Target, the fungal small ribosomal subunit protein bS6m: MPLYELIGIVRPGKIAEVREIAKTTSTLILNAGGVIRGITNWGTFLLPSPQRRHNAVYHFGHHFIVRFDSSSRTQHAVRRTLGLDPRMIRYSVVKMGSTLDEIKDVAGKAEWAPRPGKI

Starting binder, a nanobody (VHH): QVKLQESGGGLVQPGGSLRLSCASSVPLLMFPILGWYRQAPGKQRELVAGITGYSDTDYADSVKGRFTISRDDAKNTVFLQMNSLTTEDTAVYYCNARSPFPDDRYNYWGQGTQVTVSS

Predicted complex (target, then binder):
């Protein structure tokens, strides 16, 4: 079962929205038989450029990270769910590996240390 | 335009200490990922220390317990305190600031500062 890392930016101002989105994402993964390795909360940071989402322009966003094991089908469902959420400013899901050797020692907490193939 | 400027390198005896500084021309709150890398002659650039979010630190195994990364958002400066230096720590040290998103151009490097540990 491949390992993925989700990086999401939620509109600022209400921590409850961040918690709700992380819970929805985690529930979707778990109900499909996936595994949550960890959720990391980085907090609110300035965006490189203002982002328009629906009726608002955002200069800041709350960054959170989820590392999870799931099927490719489940990972696509996660992307679709987040893409439809008006509270999401931006998201990205990256496959971290698919074989046991690639994923067996990856921590659930997002770390500074570069992932393989990334600098 | 974002500029990162390292300082504080130099010649030091084994067992000595140095404190590196990385001054940013923009607020550090633009950067959810900050770090120090080093490159010794003939070797690949390697991660030394990183800070994600405001306080979540990680270190290369070779420097754990000896080096400390910190950020001072009021001064727009990232620091690397280096203690108990050995000749293996001789390298050019680079400051890095980036976005976790793989397709961002938001990846800035300083010019480097030389650290030489020699008897």

The site combined a set of target strands, carrying I7, I9, W42, F45, L46, R90 and S92, with loops around P48 and W112. In the starting design, the binder's CDR1 lay along target W42, F45 and L46, CDR2 met W42 and the loop from K109 to W112, and CDR3 reached across I7, I9 and R90. Both chains are numbered sequentially, without an antibody numbering scheme. Nothing was measured in a laboratory: every structure and outcome was computed.

## Variant 1: T52F

T52F was predicted to help binding, and this variant became the running best. In CDR2, T52 had hydrogen-bonded to target W42 and rested against both W42 and W112. Phenylalanine gave up that bond but kept both neighbours, suggesting that an aromatic ring suited the tryptophans better than a small polar group. Binder Y54 also gained a backbone hydrogen bond with target W42, while binder R98 lost its packing against target W112.

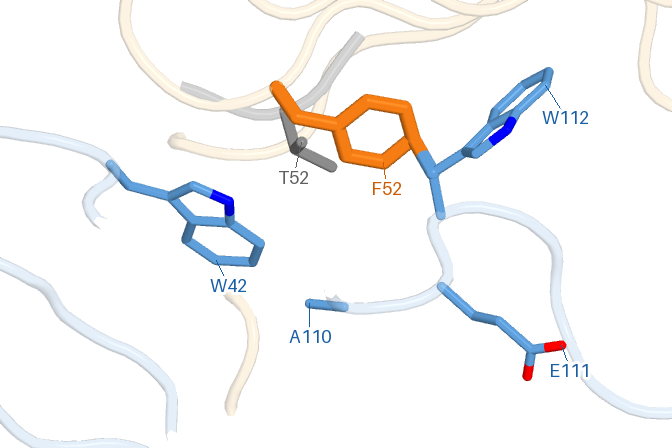
T52F, with the old side chain in gray, the new one in orange, and target W42, A110, E111 and W112 in blue. In every panel, a dashed line is a polar contact in that particular model; the text follows the consensus of the predictions, so the two can differ.

## Variant 2: I33L

The I33L variant showed a loss in predicted affinity and was set aside. In the running best, this CDR1 isoleucine touched target W42, whereas leucine reached W112 as well. The change only moved a branch along the side chain, and the contacts did not explain the loss.

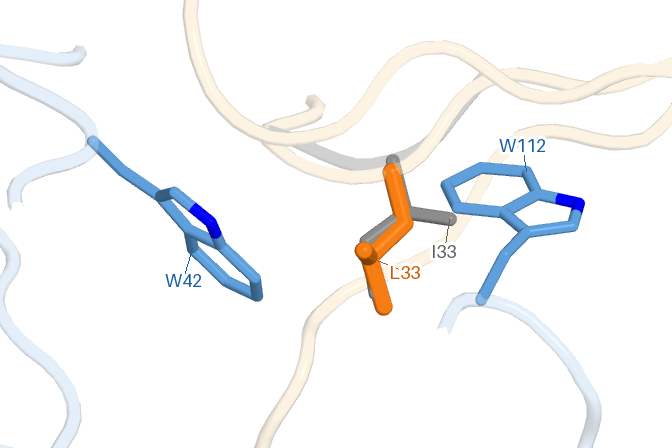
I33L beside target W42 and W112.

## Variant 3: L29W and I33L

Together, L29W and I33L in CDR1 weakened modelled binding and were not kept. L29 had made a backbone hydrogen bond with target L46, and I33 had leaned on target W42. The variant could not be placed reliably on the target. Since I33L had already been unfavorable alone, the effect of the bulky tryptophan remained unclear.

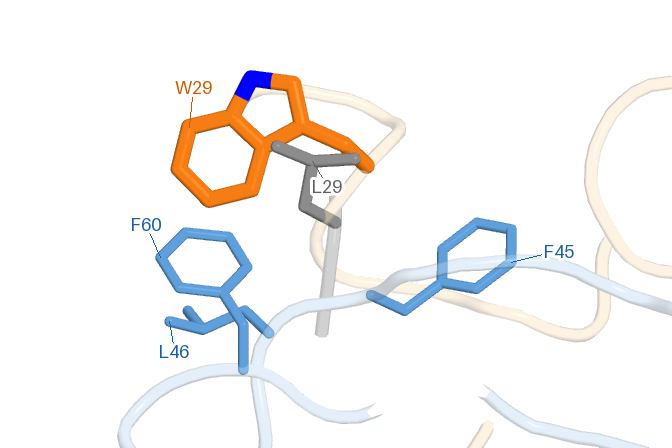
L29W with target F45, L46 and F60.

## Variant 4: M30S and F52T

M30S with F52T was predicted to hurt binding badly, so F52 and M30 stayed. M30 in CDR1 had covered target L46 and P48, and F52 in CDR2 had met target W42 and W112. No dependable pose emerged. Both changes replaced hydrophobic bulk with a small hydroxyl-bearing side chain, and F52T undid the earlier improvement, which probably explained part of the loss.

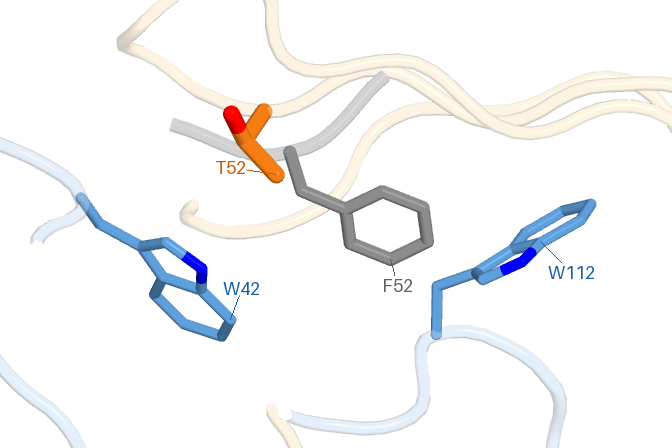
F52T with target W42 and W112, the variant superimposed on the earlier design's pose.

## Variant 5: L29S and M30Y

For the CDR1 pair L29S and M30Y, computed affinity fell, and neither was retained. S29 preserved the hydrogen bond to target L46, as a bond between backbones would allow. Y30 still touched target L46 but lacked methionine's contact with P48, while binder P100 gained target W112. Poorer packing along CDR1 was a possible cause, though the changes were not separated.

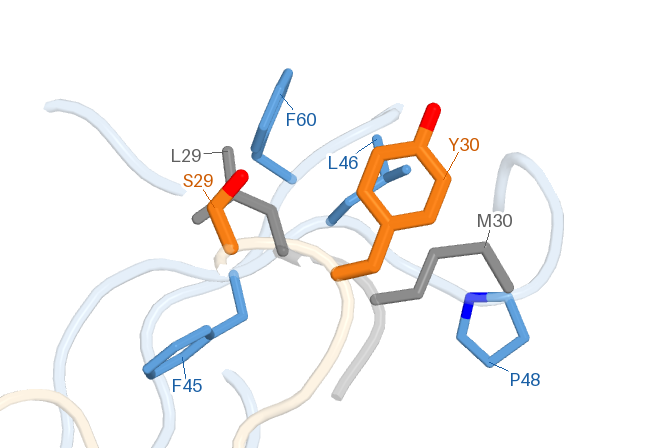
L29S and M30Y near target F45, L46, P48 and F60.

## Variant 6: G50A and F52L

G50A and F52L in CDR2 weakened predicted binding, leaving the running best in place. Position 50 made no consistent target contact as either glycine or alanine. L52 kept target W42 and W112 and added E111, and binder R98 again packed against target W112. Leucine may have matched the tryptophans less well than a flat ring, but the added methyl group at position 50 could also have contributed.

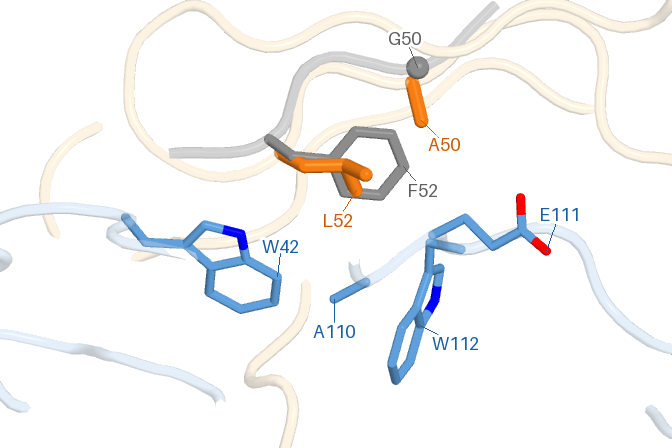
F52L and G50A with target W42, A110, E111 and W112.

## Variant 7: I33H, G53T and Y59R

I33H, G53T and Y59R were together expected to harm binding severely and were discarded. I33 in CDR1 had contacted target W42. In CDR2, G53 had only grazed target W42 and F45, and Y59 had no lasting contact. The variant's position on the target was uncertain, so the loss could not be traced to any one of these more polar replacements.

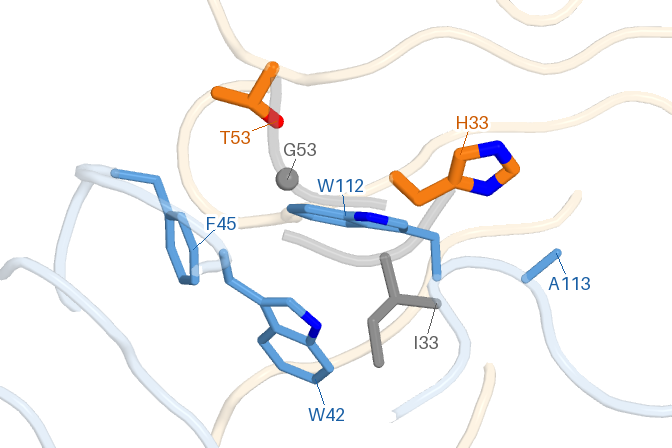
I33H and G53T with target W42, F45, W112 and A113.

## Variant 8: L29Y, G53M and D56F

The variant carrying L29Y, G53M and D56F showed a large loss in predicted affinity and was dropped. It had no trustworthy pose, leaving the fate of the backbone bond between CDR1 position 29 and target L46 unknown. In CDR2, D56F removed the charge that had paired with target K109, and G53M added bulk beside target W42 and F45. Any of these could have mattered.

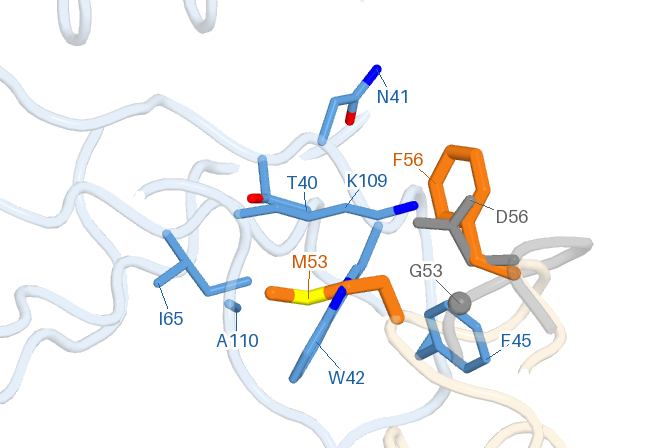
G53M and D56F near target N41, W42, F45 and K109, the variant superimposed on the earlier design's pose.

## Variant 9: G53R

G53R alone greatly weakened modelled binding, and glycine was retained. This CDR2 residue had sat just within reach of target W42 and F45, and with arginine the binder found no reliable placement. There may have been little room for a side chain, or the loop may have needed glycine's backbone freedom. Either reading also fitted the variants containing G53T and G53M.

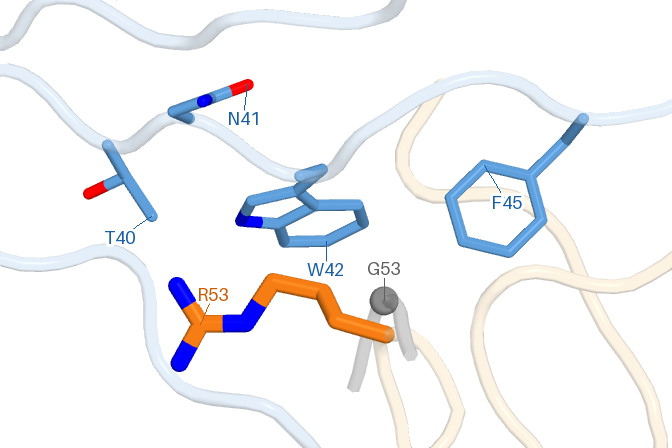
G53R with target T40, N41, W42 and F45.

## Variant 10: M30R

M30R seemed not to matter for predicted binding, so the running best kept methionine. Where M30 in CDR1 had packed against target L46 and P48, arginine only brushed L46. Binder L29 gained packing with target L46 and binder T57 a backbone hydrogen bond to target K109, while binder Y54 lost its bond with target W42. These shifts may have offset one another.

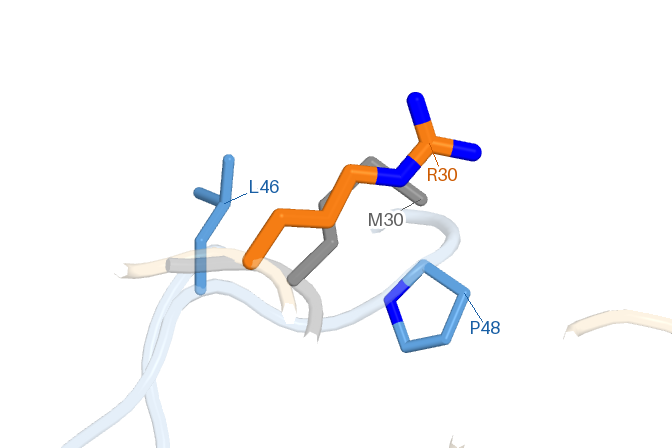
M30R beside target L46 and P48.

## Variant 11: I33L and S99Y

Combining I33L with S99Y gave a large gain in computed affinity and a new running best. S99 in CDR3 had made no stable contact, but tyrosine lay against target P48 and H63 and hydrogen-bonded to H63. L33 in CDR1 again touched target W112 as well as W42. Binder F52, P102 and D104 gained packing with target K109, S92 and P48 respectively, while binder P100 lost target I7.

Because I33L alone had been unfavorable in the same background, the gain pointed to S99Y. Tyrosine plausibly supplied both a ring to pack against proline and a polar tip to pair with histidine.

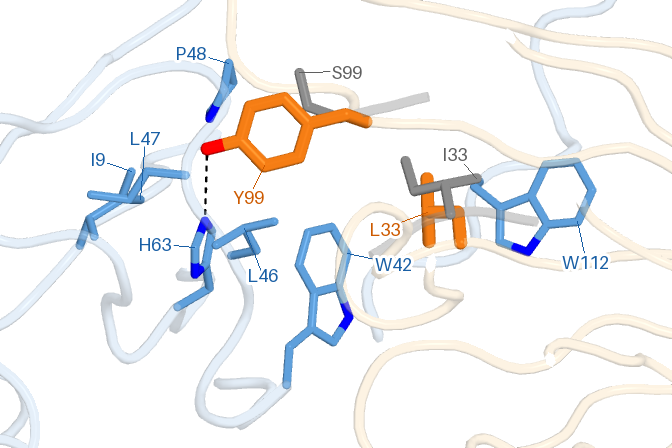
S99Y and I33L with target residues including W42, P48, H63 and W112.

## Variant 12: D56N, D104E and N107S

D56N, D104E and N107S strengthened predicted binding, and all were carried forward. In CDR2, position 56 exchanged packing against target K109 for a hydrogen bond to the backbone of target N41, and nearby binder F52 gained target A110. In CDR3, the longer E104 kept both the contact with target P48 and the salt bridge with R90, while S107 lost asparagine's faint contact with target I119. The new hydrogen bond was a plausible contributor, but no change was tested alone.

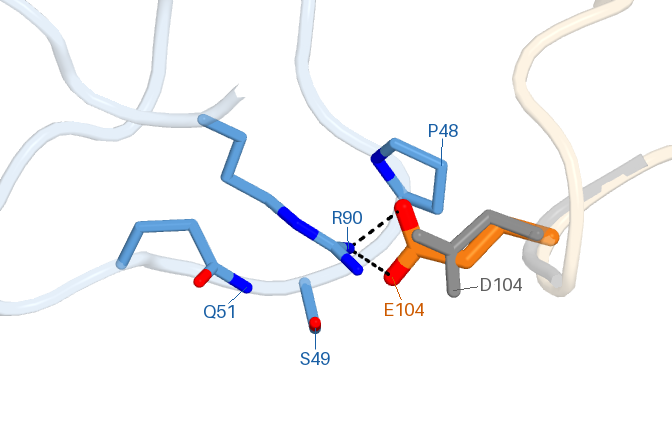
D104E with target P48, S49, Q51 and R90.

## Variant 13: L28F and G50N

L28F with G50N was predicted to hurt binding greatly and was rejected. In CDR1, F28 lost leucine's slight contact with target F45. In CDR2, G50 had skimmed target W112, whereas N50 skimmed E111 and A113. Binder L47 and F52 both lost their packing against target W112, although binder P100 gained it and binder T57 bonded to target K109. A side chain at position 50 may have disturbed the fit around this tryptophan, though L28F could not be excluded.

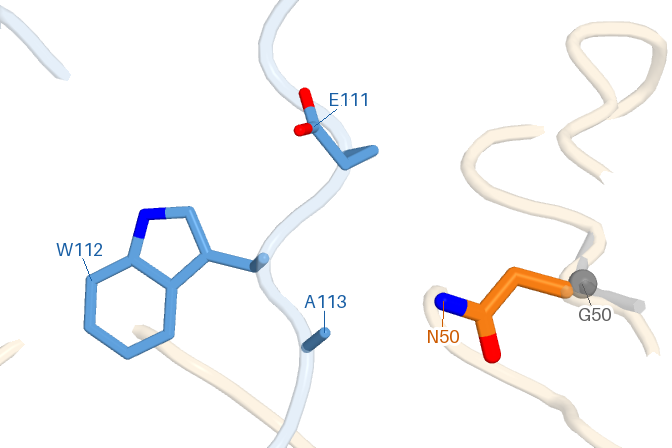
G50N beside target E111, W112 and A113.

## Variant 14: F101Q

The F101Q variant lost predicted affinity, so phenylalanine stayed. This CDR3 ring had spread over target I7, I9, R90, Y91 and S92. Glutamine kept I7 and formed a hydrogen bond to S92. Elsewhere, binder P102 gained target V94 and binder F52 lost target A110. The polar bond apparently did not repay the loss of broad, largely nonpolar packing across the strands.

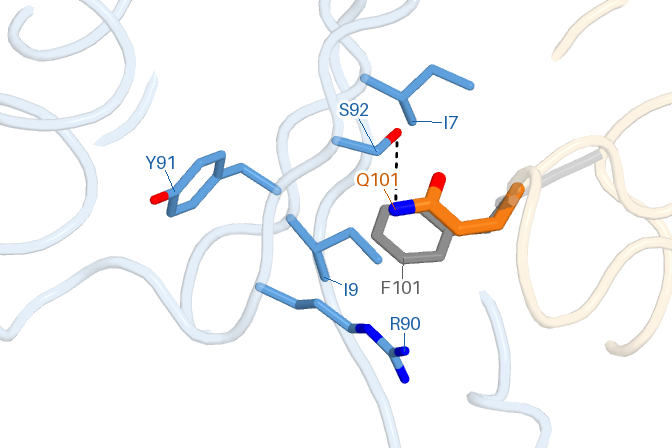
F101Q with target I7, I9, R90, Y91 and S92.

## Variant 15: R98I, Y99W and E104Y

R98I, Y99W and E104Y in CDR3 weakened computed binding and were not adopted. I98 settled against target W112, which arginine had only grazed. W99 kept target P48 but lost H63, and Y104 traded target P48 and the R90 salt bridge for packing with E5 and W42 and a hydrogen bond to E5. Among wider shifts, binder N56 lost its bond to target N41. The lost polar pairings may have outweighed the new contacts.

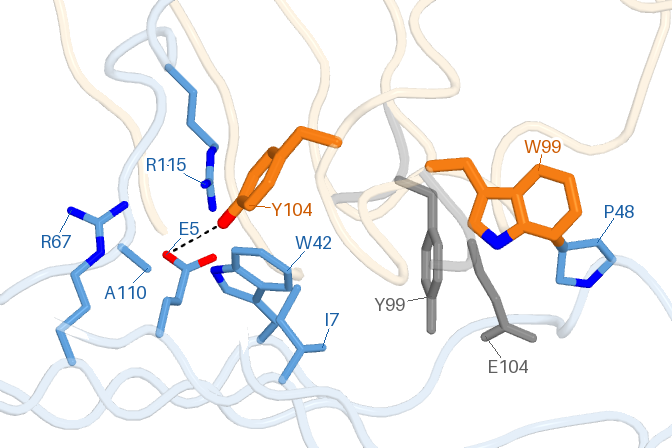
E104Y and Y99W near target E5, W42 and P48, the old binder superimposed on the new pose.

## Variant 16: L28I, Y54G and N56D

L28I, Y54G and N56D were predicted to hurt binding, and the running best stood. I28 in CDR1 no longer brushed target F45. In CDR2, Y54 had packed against F45 of the target and made a backbone hydrogen bond with its W42, but glycine scarcely reached either. D56 swapped the bond to target N41 for a salt bridge with K109. Losing the ring and loosening the loop could have explained the result, though no change was isolated.

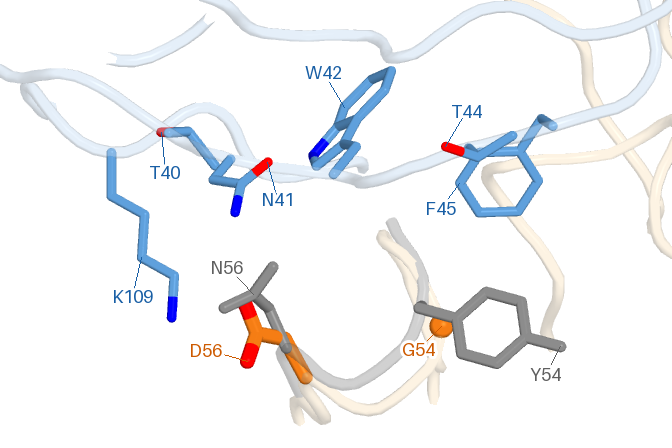
Y54G and N56D with target residues including N41, W42, F45 and K109.

## Variant 17: N56D and Y99S

The double reversion N56D and Y99S brought a large loss in modelled affinity and was not kept. D56 in CDR2 again paired with target K109 instead of N41. In CDR3, S99 gave up target P48 and H63, and binder F101, P102 and E104 lost packing with target Y91, S92 and P48 respectively. This fitted the idea that Y99 helped seat the whole loop, although N56D may have shared the cost.

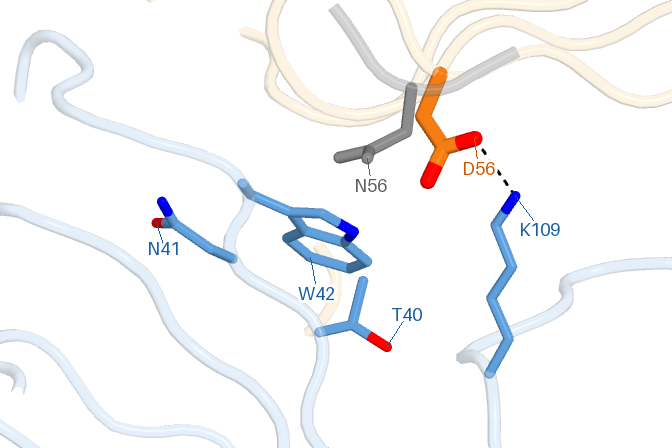
N56D with target T40, N41, W42 and K109.

## The best design and what the predictions favored

The best design overall came from variant 12: QVKLQESGGGLVQPGGSLRLSCASSVPLLMFPLLGWYRQAPGKQRELVAGIFGYSNTDYADSVKGRFTISRDDAKNTVFLQMNSLTTEDTAVYYCNARYPFPDERYSYWGQGTQVTVSS

It carried I33L, T52F, D56N, S99Y, D104E and N107S. Its predicted binding was far better than that of the start, and its interface was modelled with confidence.

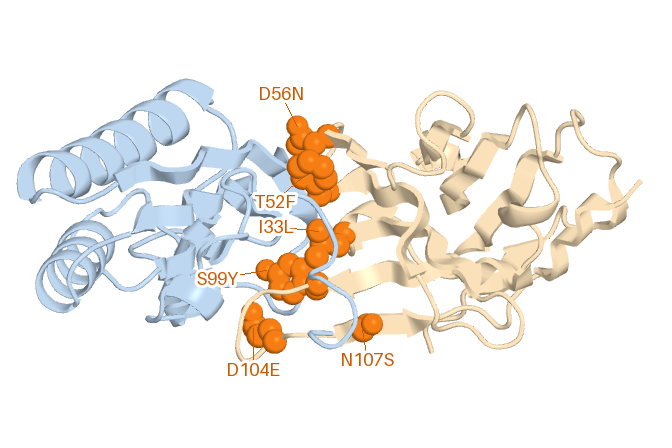
The whole final complex, with the target in pale blue, the binder in pale orange and the side chains that differ from the start as orange spheres.

The predictions favored aromatic side chains at three binder positions: phenylalanine at 52 against the target loop bearing W112, tyrosine at 99 against target P48 and H63, and phenylalanine at 101 across target I7, I9 and R90 to S92. With support only from combined changes, they also favored binder Y54 beside target F45, a neutral amide at 56 near the target's N41 backbone, and an acid at 104 facing target R90. CDR1 supplied a backbone bond from position 29 to target L46 and aliphatic packing from position 33 against target W42, although leucine there was never shown to beat isoleucine. Binder position 30 tolerated arginine.

The predictions argued against replacing binder G53 and, less directly, G50, since every variant that did so fared worse. They also disfavored trading the aromatic anchors for smaller polar residues, even when the replacement offered a hydrogen bond.